# Editing a nanobody against a WXG100 family protein

The target is a WXG100 family type VII secretion target from Verrucomicrobiota, possibly one domain of a larger protein. The site addressed by the binder, a 126-residue nanobody, is almost entirely helical.

Target sequence: MTGAQNRLLGLLKDLQAHWDRTRECWRDDKALEFEQRFLNELTSQVNQTIAALDTLERVLQQIRRDCE

Starting binder: EVQLVESGGGLVQPGGSLRLSCAASGRSYDIPAMAWYRQAPGKGRELVAGITDGGSTVYADSVKGRFTISRDNAKNTLYLQMNSLRPEDTAVYYCAAMLVLLSPSALQLETAWMYWGQGTLVTVSS

Folding the sequences together gives this model.
């Protein structure tokens, strides 16, 4: 779980860097729309998912301890 | 999970200054974005200022020139220097963090902030 989360965060950092480079040369209304409609929404959803996975991991660890 | 603890709130006279701090703990990986939000009584929560781990900042128009956001990346500690305080700055101030930032424009997106502190009260009153 922790290793998979770290790999996901690494891939998303790479995506962030790619977008930073892309917006140096792509700055029209479609680039703004893409950022607002897709990248911002993806940012929100991924942060929510990571927080939920942290919570789930804690719950599952407690359940395993209780099952001994 | 990230835990955020704010400090530095209090009572101050108009024109005064106050410095808020927020310590982040509970995880070893980088926090790409942190922010201060505030909520006045009977109002919705609003972004005050946000900052990335690379130092890019945003500010609400109402605080530009008076407030300065900063962070210490080594300590994952967020600061807000508040100068020239006004009665309308009275609010509970919250520290927030997100673990993924795909574009700096997402700093203004309240739904992207998944870790919040309990808040510190700032009262500006004569």
């Amino acid at each position: 779980m922790t290793g998979a989360q770290n790999r996901l965060l690494g891939l998303l950092k790479d995506l962030q860097a790619h977008w930073d480079r892309t917006r140096e040369c792509w700055r029209d209304d479609k680039a703004l729309e893409f950022e607002q409609r897709f990248l911002n929404e993806l940012t929100s959803q991924v942060n929510q998912t990571i927080a939920a996975l942290d919570t789930l991991e804690r719950v599952l660890q407690q359940i395993r301890r209780d099952c001994e | 999970e990230v835990q955020l603890v704010e400090s530095g709130g209090g009572l101050v006279q108009p024109g005064g200054s106050l410095r808020l701090s927020c310590a982040a703990s509970g995880r070893s990986y980088d926090i790409p974005a942190m922010a201060w939000y505030r909520q006045a009584p009977g109002k919705g929560r609003e972004l005050v200022a946000g900052i990335t781990d690379g130092g890019s900042t945003v500010y609400a128009d109402s605080v530009k020139g008076r407030f300065t956001i900063s962070r210490d990346n080594a300590k994952n500690t967020l600061y807000l220097q508040m100068n020239s305080l006004r009665p309308e700055d009275t609010a509970v101030y919250y520290c927030a963090a997100m673990l993924v930032l795909l574009s700096p424009s997402a700093l203004q997106l309240e739904t992207a902030w998944m870790y919040w502190g309990q808040g510190t009260l700032v009262t500006v009153s004569s």

The site combines nonpolar target residues, including Leu12, Leu15, Leu42 and Val46, with polar ones such as Glu35, Asn40 and Asn47. The binder reaches them mainly through its CDR3 loop. Numbering is sequential along each chain and follows no antibody scheme.

All structures and binding changes here are computed predictions, not observations. Each step edits the current lead, the best design so far, and is compared with it.

## Step 1: Leu102→Phe

Does Leu102→Phe in CDR3 leave binding better or worse?

Prediction: Neither; binding looks about equal, and leucine stays.

Leucine lies against target Leu12, Leu15, Gln16 and Leu42. Phenylalanine keeps all but Leu12 and trades a backbone hydrogen bond to target Thr43 for packing. This patch appears to accept either nonpolar side chain.

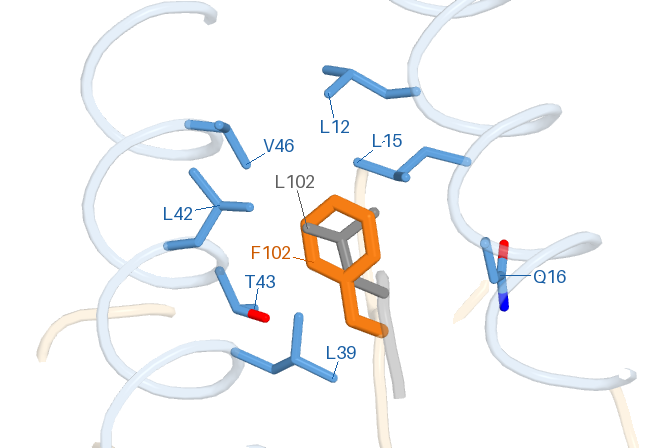
Leu102→Phe, with the old side chain gray, the new one orange, and target residues including Leu12, Leu15 and Leu42 blue. These views use one predicted model apiece and draw its polar contacts as dashes; the text counts only contacts that most of the models share.

## Step 2: Asp30→Asn and Pro104→Gly

Is the version with Asp30→Asn in CDR1 and Pro104→Gly in CDR3 a better binder?

Prediction: No, the two are on par, so neither edit is kept.

Asn30 lacks the charge behind aspartate's salt bridge to target Lys13, and Gly104 loses proline's contact with target Arg23. Neither interaction seems essential.

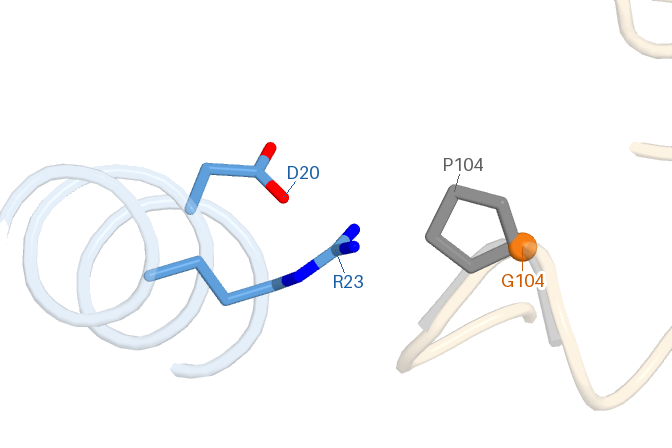
Pro104→Gly beside target Asp20 and Arg23.

## Step 3: Ser103→Gly

Suppose Ser103→Gly is introduced in CDR3. Is binding expected to drop?

Prediction: No, it is expected to rise, and this variant becomes the current lead.

Serine hydrogen-bonds to target Glu35, whereas glycine only grazes Glu35 and Trp19. Backbone hydrogen bonds appear from binder Leu99 to target Lys13 and from binder Ser105 to target Glu35, although binder Asp30 loses its salt bridge. Glycine's flexibility may let the loop settle more favorably.

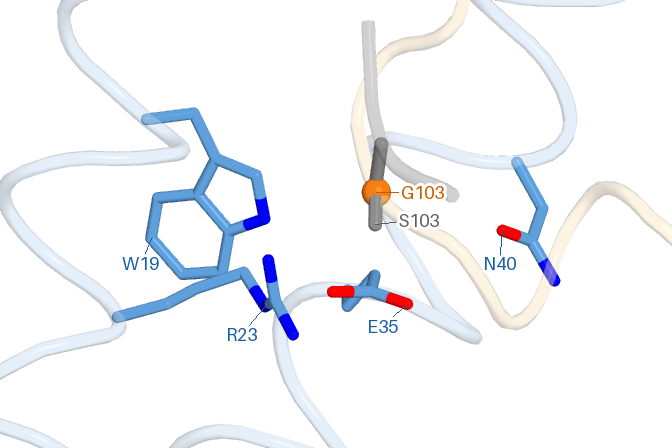
Ser103→Gly with target Trp19, Arg23, Glu35 and Asn40.

## Step 4: Thr111→Tyr

After Thr111→Tyr in CDR3, does binding go down?

Prediction: Yes, it goes down, and threonine stays.

Threonine makes backbone hydrogen bonds to target Ser44 and Gln48, and its hydroxyl also bonds to Ser44. Tyrosine merely rests against Ser44, suggesting that a bulky ring disrupts this close polar fit.

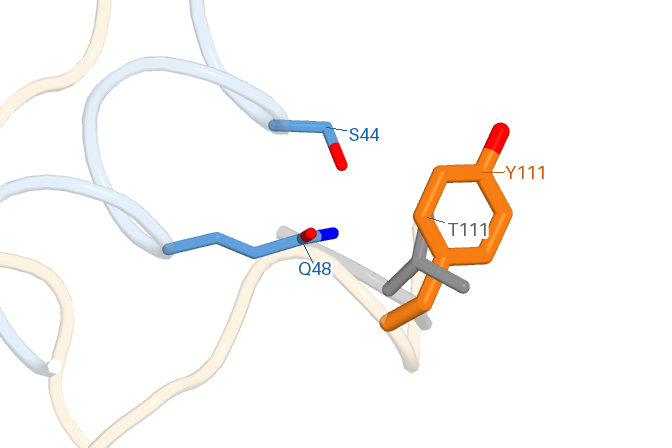
Thr111→Tyr beside target Ser44 and Gln48.

## Step 5: Leu99→Val and Ser105→His

True or false: the CDR3 edits Leu99→Val and Ser105→His loosen binding.

Prediction: True, the variant binds far less tightly and is set aside.

Val99 keeps the backbone bond to target Asn47 and touches Ile50, but loses the bond to Lys13. His105 gives up serine's hydrogen bonds to target Glu35 and Asn40. Either loss could contribute.

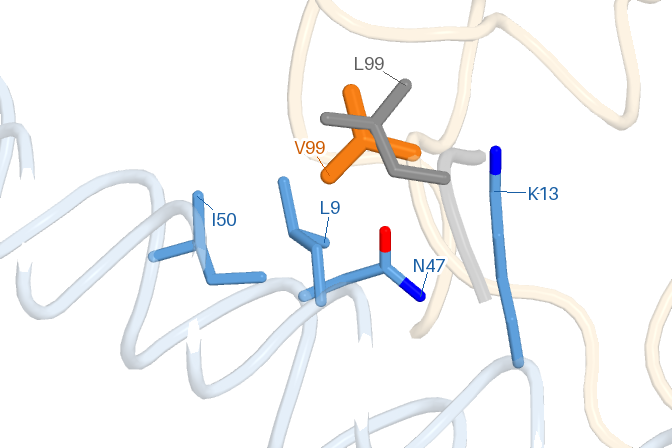
Leu99→Val with target Leu9, Lys13, Asn47 and Ile50.

## Step 6: Gly103→Tyr

Is the Gly103→Tyr variant better than, worse than or the same as the current lead?

Prediction: Worse, so glycine stays.

Where glycine makes little contact, tyrosine lies against target Gln16, Trp19, Glu35 and Leu39 and hydrogen-bonds to Gln16 and Asp20. However, binder Leu99 and Leu101 lose backbone bonds to target Lys13 and Gln16, respectively. The ring may gain its contacts by displacing the rest of the loop.

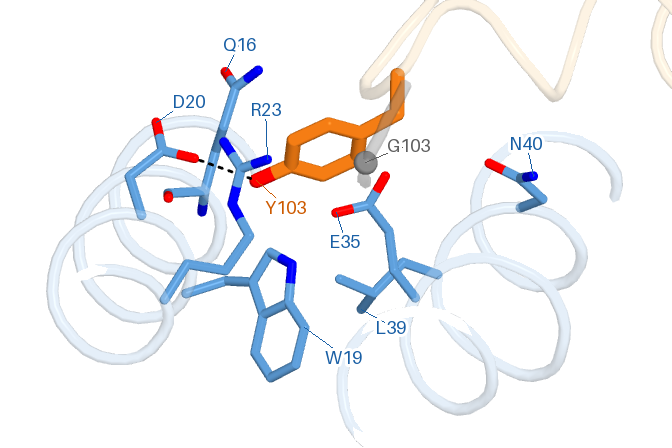
Gly103→Tyr among target Gln16, Trp19, Asp20, Glu35 and Leu39.

## Step 7: Pro32→Ser and Leu101→Tyr

Do Pro32→Ser in CDR1 and Leu101→Tyr in CDR3 leave binding better or worse?

Prediction: Worse, and neither is kept.

Serine loses most of proline's contact with target Gln16, while Tyr101 keeps leucine's backbone bond to Gln16 and adds packing there. Nearby, binder Val100 loses contact with target Val46. The loop may shift, but the cost cannot be assigned to one edit.

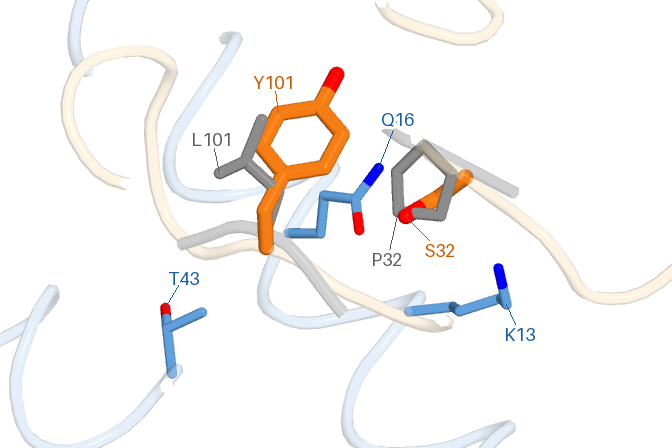
Pro32→Ser and Leu101→Tyr with target Lys13, Gln16 and Thr43.

## Step 8: Val100→Ile and Pro104→Arg

Do Val100→Ile and Pro104→Arg, both in CDR3, make a better binder?

Prediction: Yes, this is the better binder, and both edits join the current lead.

Isoleucine retains valine's contacts with target Leu12, Val46 and Asn47, and, being one carbon larger, also reaches Leu9 and Lys13. Arg104 loses proline's contact with target Arg23 and only brushes Glu35. Fuller nonpolar packing is a plausible explanation, though neither edit is tested alone.

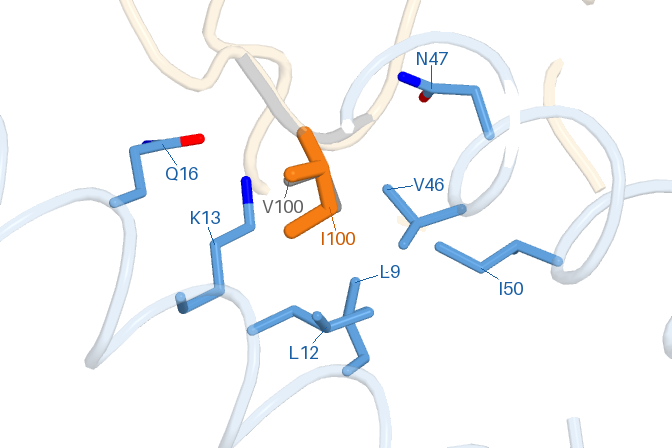
Val100→Ile among target Leu9, Leu12, Lys13 and Val46.

## Step 9: Ile100→Val and Ala112→Phe

Assume CDR3 receives Ile100→Val and Ala112→Phe. Is binding expected to drop?

Prediction: Yes, sharply, so the current lead stands.

In the current lead, Ile100 reaches target Leu9 and Lys13, and Ala112 sits against target Ser44. The variant cannot be placed reliably, so its contacts are unknown. Phenylalanine may crowd the helix while valine surrenders packing.

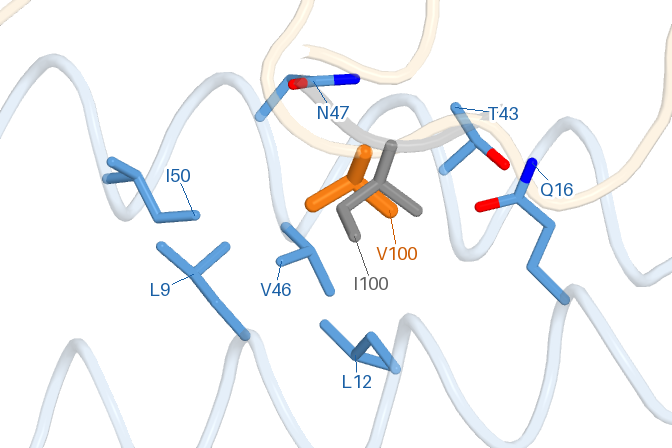
Ile100→Val with target Leu9, Leu12, Val46 and Asn47.

## Step 10: Met98→Glu and Ala106→Gly

After Met98→Glu and Ala106→Gly in CDR3, does binding go down?

Prediction: Yes, it goes far down, and both edits are dropped.

Met98 only skims target Thr43 and Asn47, while Ala106 touches Thr43 and makes a backbone bond to target Asn40. The edits add a charge and remove a methyl group, but no dependable modelled complex shows which matters.

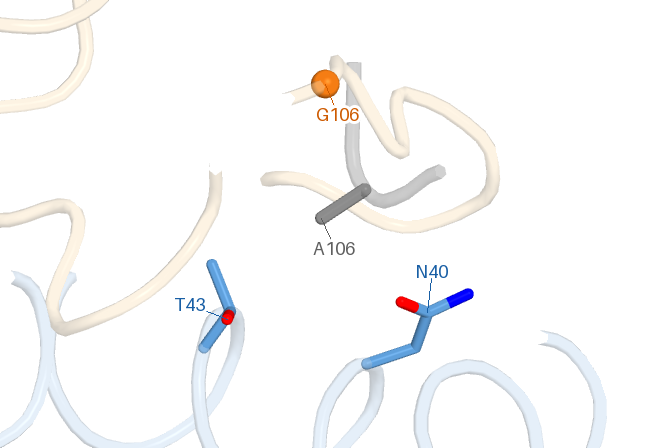
Ala106→Gly near target Asn40 and Thr43, with the variant overlaid on the earlier design's pose.

## Step 11: Ala106→Asn and Met114→Lys

True or false: with Ala106→Asn and Met114→Lys in CDR3, the binder holds less tightly.

Prediction: True, it holds less tightly, and neither edit is kept.

Asn106 replaces alanine's backbone bond to target Asn40 with side-chain bonds to Asn40 and Thr43. Lys114 keeps methionine's contacts with target Asn47 and Gln48 but loses Ala51. The contacts alone do not explain the decline; partly burying polar groups may be costly.

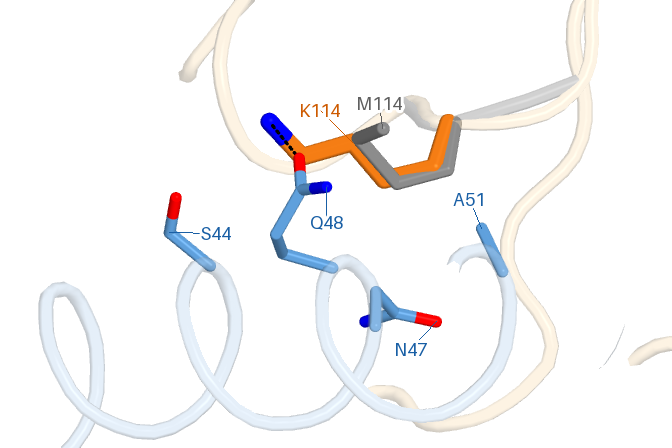
Met114→Lys with target Ser44, Asn47, Gln48 and Ala51.

## Step 12: Leu99→Arg and Ile100→Leu

With Leu99→Arg and Ile100→Leu in CDR3, is binding better, worse or the same?

Prediction: Worse, so the current lead is unchanged.

Arg99 preserves leucine's contacts with target Lys13, Asn47 and Ile50, but brings positive charge near Lys13. Leu100, branched differently from isoleucine, no longer reaches target Leu9. Charge, shape or both could be responsible.

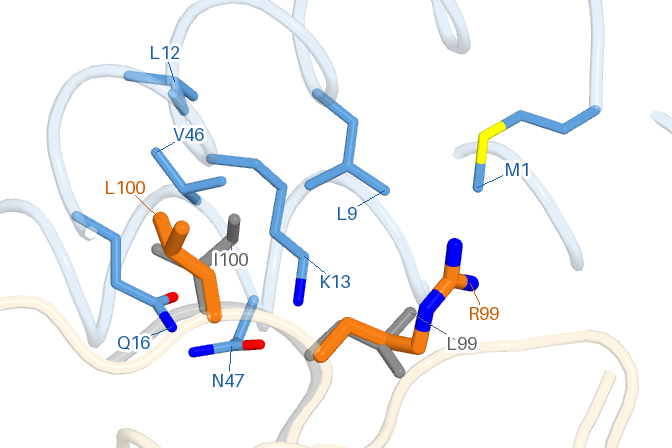
Leu99→Arg and Ile100→Leu with target Leu9, Leu12, Lys13 and Asn47.

## Step 13: Leu102→Tyr and Ser105→Thr

Do the CDR3 edits Leu102→Tyr and Ser105→Thr leave binding better or worse?

Prediction: Worse, and both are set aside.

Tyr102 keeps leucine's contacts, adds target Leu39 and Val46, and hydrogen-bonds to the backbone of target Leu12. Thr105 touches target Gln36 but loses serine's side-chain bond to Glu35. That loss, or a hydroxyl in nonpolar surroundings at position 102, may outweigh the gains.

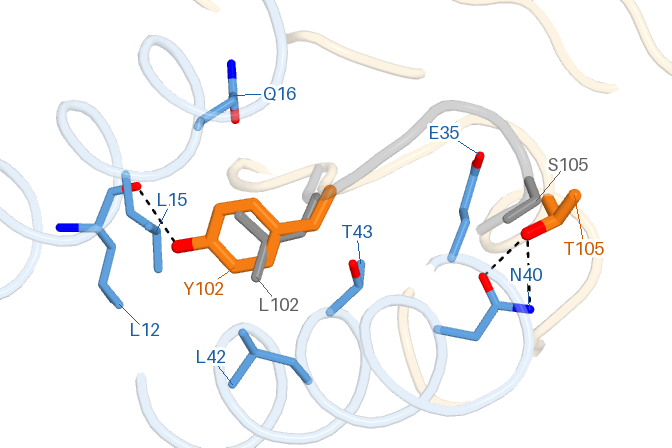
Leu102→Tyr and Ser105→Thr with target Leu12, Leu15, Glu35 and Asn40.

## Step 14: Leu102→Asn and Ser105→Leu

Is the version with Leu102→Asn and Ser105→Leu a better binder?

Prediction: No, it is a much poorer one and is not kept.

In the current lead, Leu102 nestles against target Leu15 and Leu42, and Ser105 hydrogen-bonds to target Glu35 and Asn40. Reversing their polar and nonpolar character may mismatch both patches, though the variant's placement is too uncertain to confirm this.

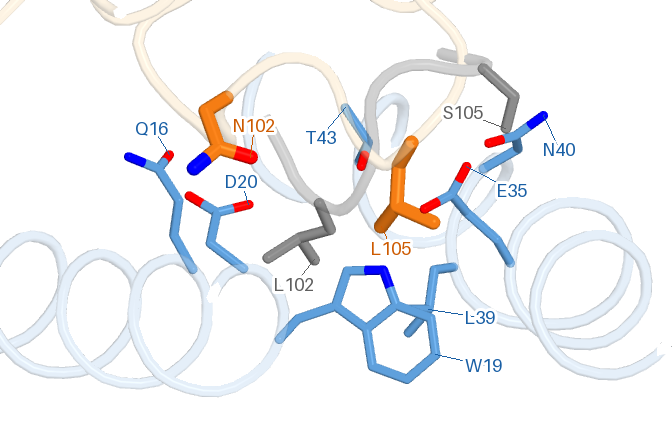
Leu102→Asn and Ser105→Leu overlaid on the earlier design's pose, near target Gln16, Glu35, Asn40 and Thr43.

## Step 15: Met114→Ala

Suppose Met114→Ala is introduced in CDR3. Is binding expected to drop?

Prediction: No, it is expected to rise, and the edit joins the current lead.

Alanine still touches target Asn47 and Gln48 and, like lysine earlier, loses Ala51. The contacts do not explain the gain. Perhaps a small, uncharged side chain fits without the cost of immobilizing a long one.

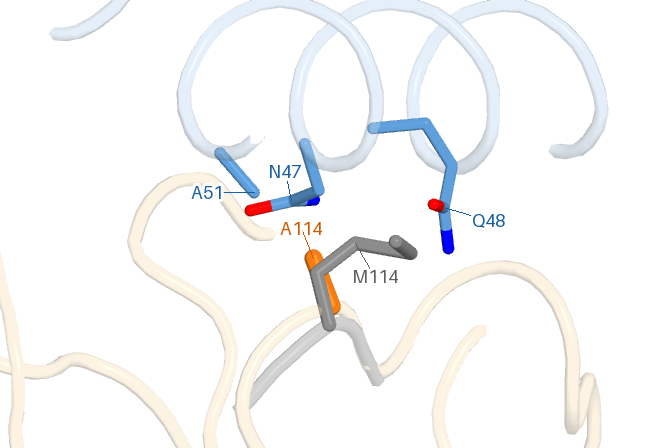
Met114→Ala beside target Asn47, Gln48 and Ala51.

## Step 16: Leu102→Arg

After Leu102→Arg in CDR3, does binding go down?

Prediction: Yes, it falls steeply, and leucine stays.

Arginine forms salt bridges with target Asp20 and Glu35 but abandons Leu15, Leu39 and Leu42, along with the backbone bond to Thr43. Binder Asp30 and Leu99 also lose backbone bonds to target Lys13. The new charge pairs apparently cannot replace this nonpolar anchor.

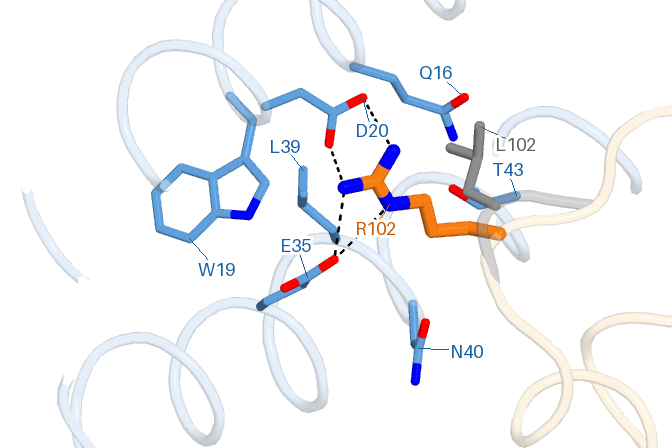
Leu102→Arg near target Asp20, Glu35 and Thr43, with the old binder overlaid on the new pose.

## The best design

The best design comes from step 15 and carries Val100→Ile, Ser103→Gly, Pro104→Arg and Met114→Ala. It is predicted to bind far better than the start, with moderate confidence in its modelled interface.

Final binder: EVQLVESGGGLVQPGGSLRLSCAASGRSYDIPAMAWYRQAPGKGRELVAGITDGGSTVYADSVKGRFTISRDNAKNTLYLQMNSLRPEDTAVYYCAAMLILLGRSALQLETAWAYWGQGTLVTVSS

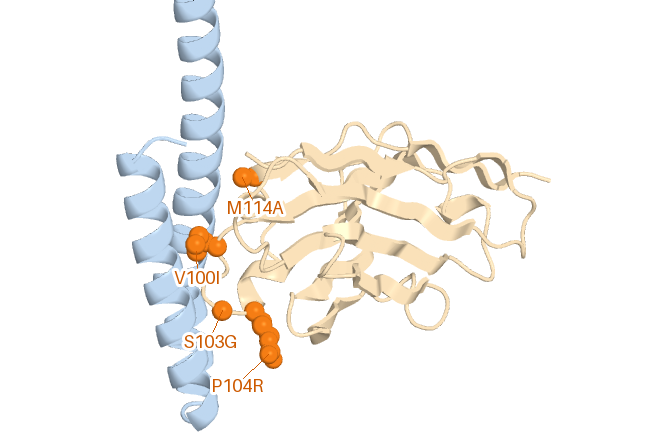
The whole final complex, with the target pale blue, the binder pale orange, and side chains that differ from the start as orange spheres.

## What this target wants from a binder

The predictions favor nonpolar anchors in CDR3: isoleucine at position 100 against target Leu9, Leu12 and Val46, and leucine at 102 against target Leu15, Leu39 and Leu42. Phenylalanine at 102 is tolerated in the starting design.

Around these, they favor small hydroxyl-bearing residues, with Ser105 facing target Glu35 and Asn40 and Thr111 facing target Ser44 and Gln48. Glycine suits binder position 103 and alanine suits 114. The preferences at 100 and 105 are less certain because they rest on paired edits.

The predictions disfavor arginine at 102, tyrosine at 103 or 111, and possibly bulk at 112. Extra side-chain contacts seem a poor trade when they cost the loop its backbone hydrogen bonds to the target helices.